# Shaping a minibinder for an AsnC family regulator

Our target is an AsnC family transcriptional regulator from Steroidobacteraceae, possibly just one domain of it. The site spans a helix, a pair of strands and nearby loops.

Here is the target: MHFNVDRLDSLILAHLEREARIGFSELGRRIGLSSPAVAERIRRLEASGVITGYHAHIDPASIGRGIQAIVKITIPGTECPNIGKYAEDLRAVVECHRLTGEHSALLKVLVGSIAELESLVDRLVRIGKPSSSIVLSSPIRFRPLTDNPPP

And here is our starting minibinder, 92 residues long: GLSSPASRERVNEAFLLAIQARKDPGPEGREGLRRFLELVRDFSDDEFAALARLIHRFNFVEGARPILAALRAAYPDRYEILERALEEARSQ

Predicted structure:
């Protein structure tokens, strides 16, 4: 199916990415649409998969998971397709990406202690060769995909 | 290595203080370094070996060099024990 994001769709996306809880009537006032017209466009963007979901951003340190690590792992070819399933059982893993190149996958992990991090890495040793680095800082944690909407 | 939960906690704390020292160039990092030096002054050889293993395991050998330099300046005998432990951990 061919799907086009038009100018009004782009403005809706730009506002939602910055204020996900904005009301439809307020959004409509900003972009020149009625509340029902905004609702219809958002419904279409959701149904088409252009909008993939809505989520709060949570500070991991505030919920006791302030140690962040990147684990790159090299897995034998027979085990690599299973990394996603294996990672689902590891609640500390918040991102898992299969990669081309030397490392088979990259995991982002958030834990509350070094003991937890070591336990996680010990489990990964059973399926491959992990290389783990602790994140010192994240200068960009999230950047909107859309351009800023006009004033 | 470490049989005592208290020793393991001290080693983990020292490692996190070293990370804090490298993470923040300001007052929080200086406090992290100060607390690191106070804590490791009283480490056993086994505690230094455990710390060295964490430094290697999490790819922190190069990152730790300023902390090692500070340790050398403050407690040269403690530095020599940790440096030896780092060399032993590298060869494993």

The target's helix presents hydrophobic I114, L117 and V121 alongside acidic E118 and D122. Its strands supply I67, S131 to S133 and I134, with S113 and L136 in loops. Every structure and outcome we discuss is computed rather than measured. Each round mutates the binder, starting from the running best.

## Round 1: L to D at position 16

With the running best as the baseline, L to D at position 16 leaves predicted affinity about level. In the binder's first helix, L16 rests against the target's I67 and I114, whereas D16 only grazes I67. That hydrophobic contact seems dispensable here, but we gain nothing and keep the starting design.

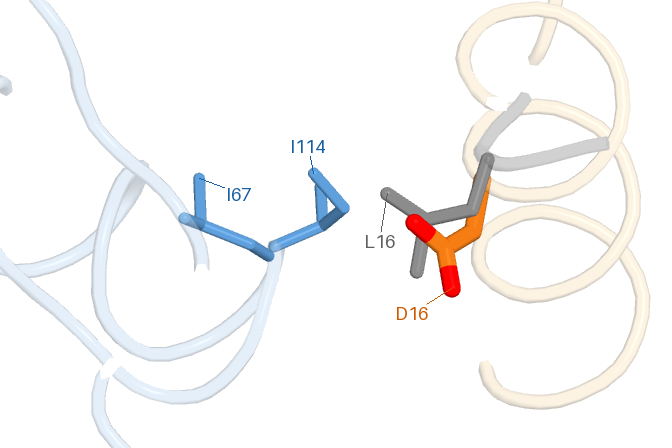
L to D at position 16 near I67 and I114, with the old side chain gray, the new one orange and target residues blue. Here and below, any dashes link polar atoms that lie close in one sampled model; some don't hold up in repeat predictions, and the text doesn't count them.

## Round 2: E to D at position 38

For predicted binding, E to D at position 38 is inconsequential. Neither side chain, in the binder's second helix, makes lasting contact with the target, which probably explains why shortening it matters so little.

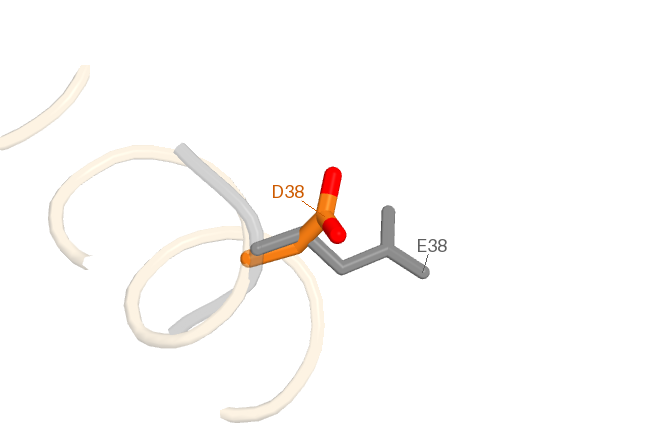
E to D at position 38, with no target residue close enough to draw.

## Round 3: I to W at position 19, R to E at 57, N to S at 59

Under these mutations, the modelled interface becomes much weaker. Originally, the binder's I19 meets the target's I134, its R57 forms salt bridges with E118 and D122, and its loop residue N59 hydrogen-bonds along S131 to S133. The variant has no reliable placement. Putting an acid opposite acids is a plausible cause, but we cannot separate it from the other changes.

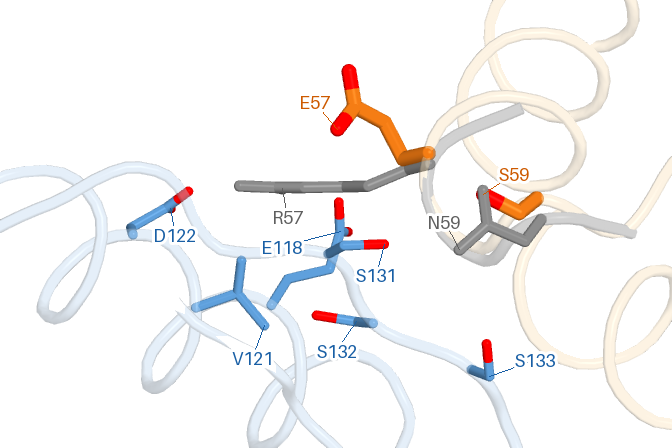
R to E at position 57 and N to S at 59, laid onto the earlier design's pose beside E118, D122 and S131 to S133.

## Round 4: N to T at position 12, L to A at 54, R to Q at 57

The way I see it, this combination is a large loss for predicted binding. The binder's N12 and L54 both touch the target's I114, and L54 also reaches E118. Alanine offers less surface, and glutamine lacks the charge of R57. Either could matter, but the mutations come together and the new pose is uncertain.

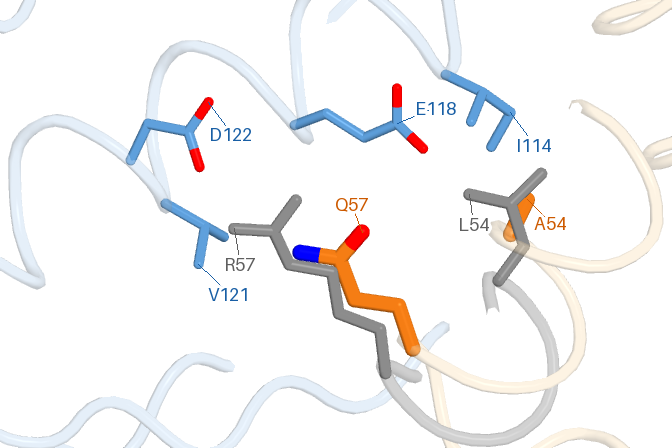
R to Q at position 57 and L to A at 54, with the target's I114, E118, V121 and D122.

## Round 5: R to V at position 57

Introduce R to V at position 57 and you get a decline in predicted binding. Now we have this third-helix position in isolation. Arginine lies against the target's V121 and pairs with E118 and D122, while valine is short and uncharged. No dependable pose emerges, but I infer that reach and positive charge matter here.

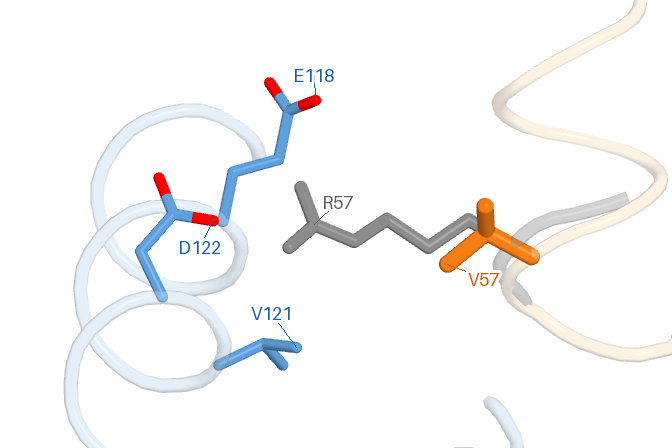
R to V at position 57, opposite the target's E118, V121 and D122.

## Round 6: N to E at position 12

Against the running best, N to E at position 12 keeps predicted affinity near baseline. Like asparagine, the glutamate touches the target's I114, though it brings a negative charge close to E118. Any repulsion appears tolerable, and the starting design stays.

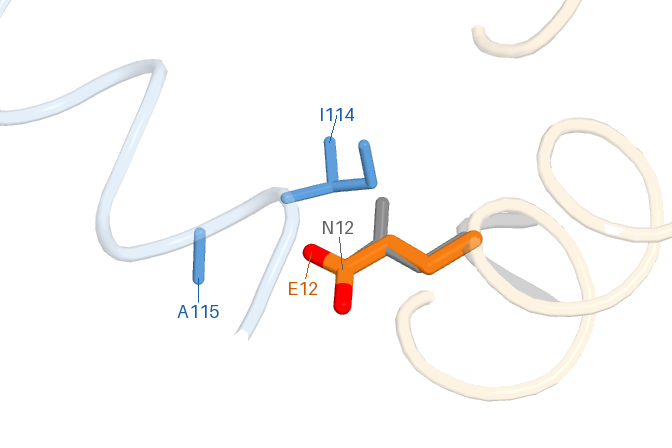
N to E at position 12, beside the target's I114 and A115.

## Round 7: L to Y at position 54

For modelled binding, L to Y at position 54 is harmful. Tyrosine keeps leucine's contact with the target's I114 and hydrogen-bonds to E118. However, the binder's N12 loses I114, and its F58 loses E118. Perhaps the bulky ring disturbs its neighbors more than the hydrogen bond repays.

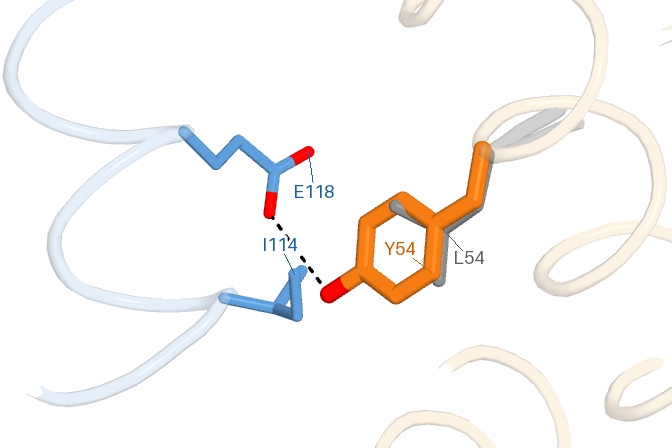
L to Y at position 54, with the target's I114 and E118.

## Round 8: N to H at position 12, L to Q at 54, R to K at 57

With these substitutions, the predicted interface becomes weaker. The original binder residues cover the target's I114, E118 and D122, but the new contacts cannot be placed with confidence. Lysine retains positive charge without arginine's broad hydrogen-bonding group, though this combination cannot tell us whether lysine alone would serve.

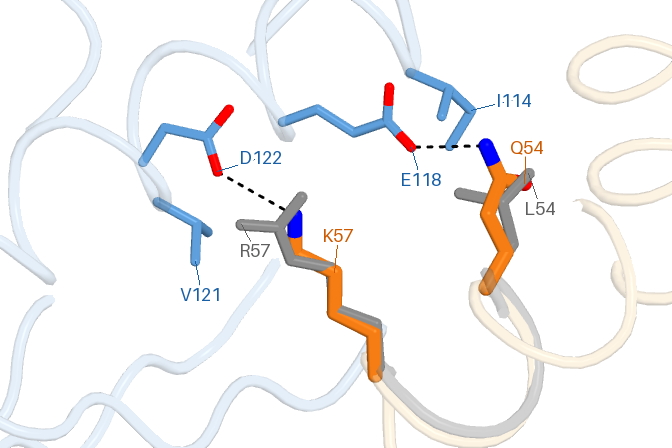
R to K at position 57 and L to Q at 54, with the target's I114, E118, V121 and D122.

## Round 9: L to Q at position 16, K to H at 23, N to D at 59

As I see it, this set is a loss for predicted binding. Beforehand, the binder's L16 meets the target's I67 and I114, K23 meets L136, and N59 bonds to the serine-rich strand. Aspartate cannot donate side-chain hydrogen bonds as asparagine does. That may contribute, but the pose is unresolved and no mutation is isolated.

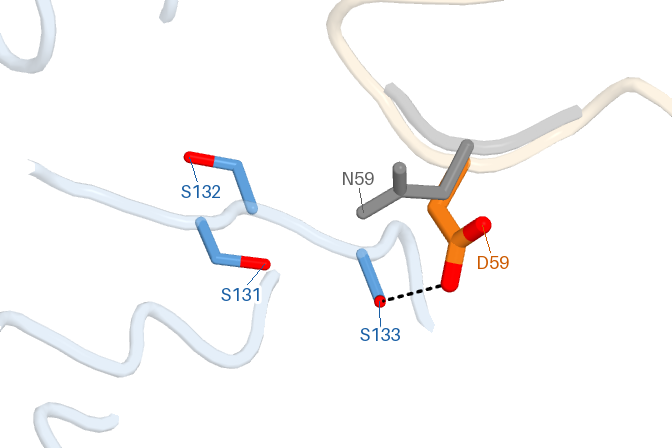
N to D at position 59, alongside the target's S131, S132 and S133.

## Round 10: L to K at position 54

Introduce L to K at position 54 and you get essentially no shift in predicted binding. Lysine trades leucine's packing against the target's I114 and E118 for a salt bridge with E118, while the binder's I19 loses I134. Gains and losses seem to cancel, so the starting design remains our running best.

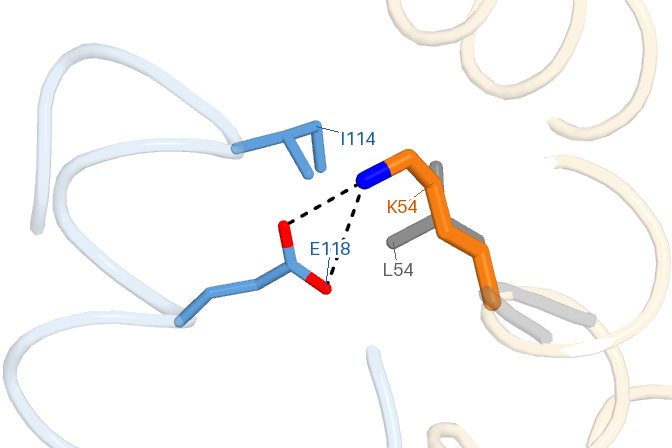
L to K at position 54, near the target's I114 and E118.

## Round 11: F to M at position 15, L to D at 16, A to G at 50

With the running best as the baseline, these mutations raise predicted affinity greatly, and we carry them all forward. The binder's M15 keeps phenylalanine's contact with the target's I114 but gives up I134. D16 leaves I67, nestles against S113 and I114, and hydrogen-bonds to the I114 backbone. Position 50, in the third helix, has no persistent target contact before or after.

Elsewhere on the binder, K23 bonds to the target's G66 backbone, F58 reaches I114, and R57 settles against E118 as L54 leaves it. Remember that D16 alone changed little. Its companions may let it sit differently, but we cannot credit any single mutation.

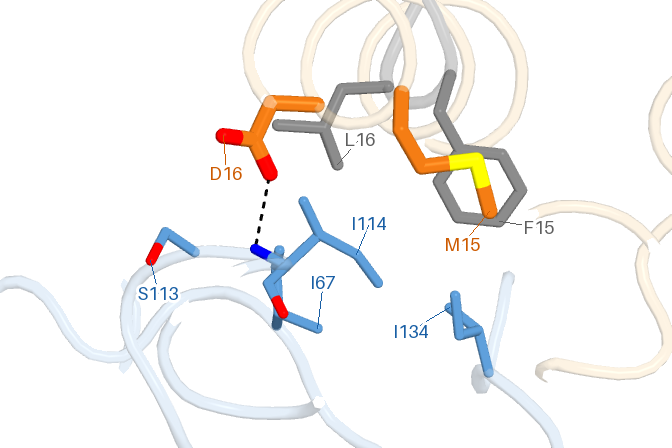
L to D at position 16 and F to M at 15, with the target's I67, S113, I114 and I134.

## Round 12: D to L at position 16, K to R at 23, S to D at 44

For predicted binding, this combination is detrimental. The binder's L16 returns to the target's I67 and I114 without the backbone hydrogen bond, and M15 and F58 lose I114. R23 still touches L136 and bonds to its backbone instead of G66's. Loop position 44 stays out of steady contact. I suspect the loss of D16, though it is not isolated, and we keep the round 11 design.

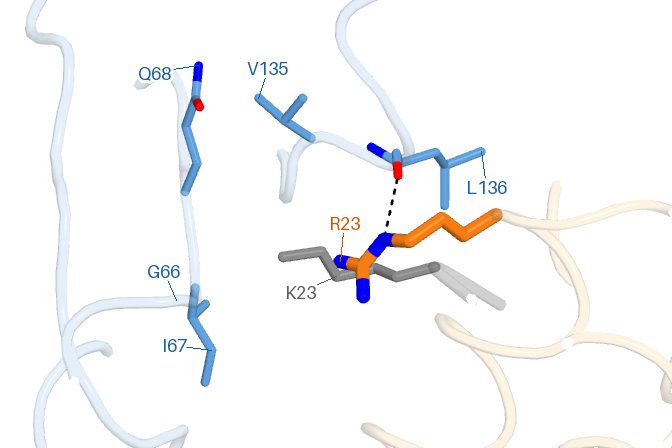
K to R at position 23, with the target's G66, I67 and L136.

## Round 13: K to T at position 23

Under K to T at position 23, the modelled interface becomes stronger, giving us a new running best. Threonine retains contact with the target's L136 but gives up the G66 hydrogen bond. Meanwhile, the binder's I19 gains I67, F58 gains V121, and F60 gains I134. A compact side chain here may let the hydrophobic surfaces settle together.

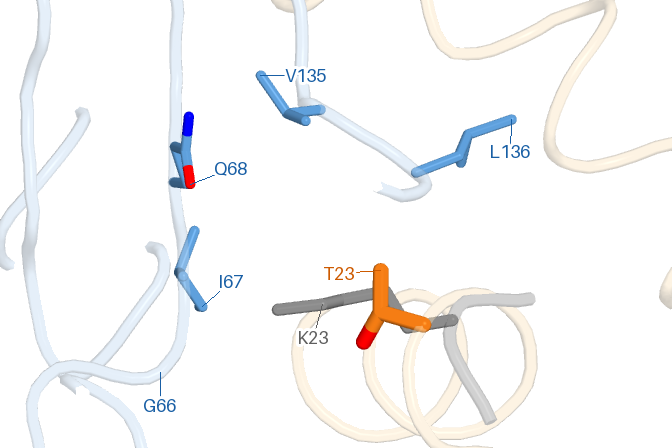
K to T at position 23, with the target's G66, I67 and L136.

## Round 14: I to M at position 19

To my eye, I to M at position 19 is a loss for predicted binding. Methionine keeps isoleucine's contacts with the target's I67 and I134 and adds I114. The binder's F60 gains L136, while F58 loses V121. These contacts do not clearly explain the decline, and we retain isoleucine.

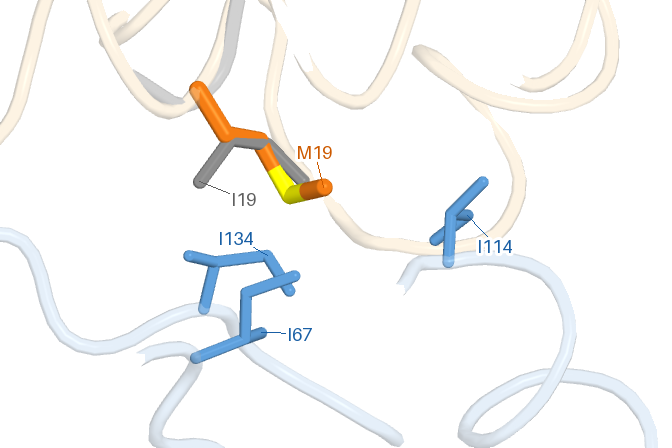
I to M at position 19, among the target's I67, I114 and I134.

## Round 15: D to V at position 16

Introduce D to V at position 16 and you get a steep decline in predicted binding. Valine merely brushes the target's I67 and I114 and cannot make aspartate's backbone hydrogen bond. The binder's I19 loses I67, and F58 loses I114 and V121, despite added hydrogen bonds from T23 and N59. D16 appears to anchor this arrangement, although round 1 shows that it is not sufficient alone.

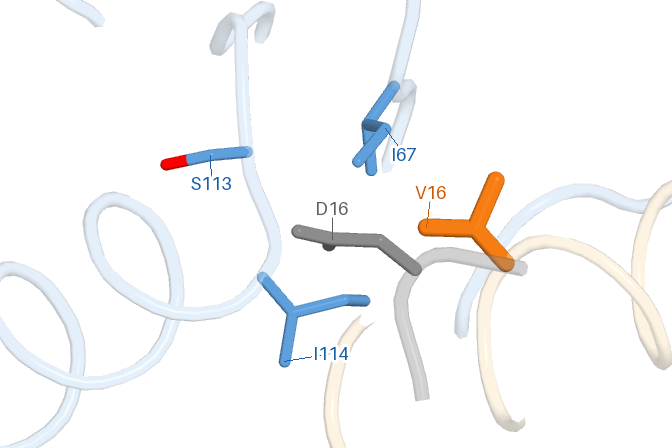
D to V at position 16, with the target's I67, S113 and I114.

## What this target wants

The overall best is the round 13 design, carrying M15, D16, T23 and G50. Its interface is confidently modelled, and it is predicted to bind far better than the start.

Here is its sequence: GLSSPASRERVNEAMDLAIQARTDPGPEGREGLRRFLELVRDFSDDEFAGLARLIHRFNFVEGARPILAALRAAYPDRYEILERALEEARSQ

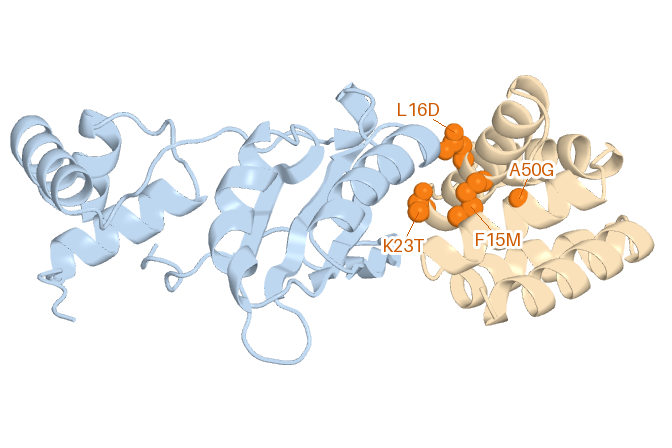
The final complex, with the target pale blue, the binder pale orange and side chains that differ from the start as orange spheres.

The predictions favor a hydrophobic center. The binder's F58 spans the target's I114, L117, V121 and I134, supported by M15 and L54 on I114, I19 on I67 and I134, and F60 on I134.

Around that center, they favor well-placed polar groups. The binder's D16, accompanied by M15 and G50, bonds to the target's I114 backbone, and N59 bonds to the S132 backbone. R57 pairs with E118 and D122, and R53 also engages E118. A compact T23 sits with R22 against L136.

The predictions argue against stripping position 57 of its long, positive side chain, and against valine at 16, tyrosine at 54 or methionine at 19. They also caution that an added hydrogen bond need not help when the surrounding packing suffers.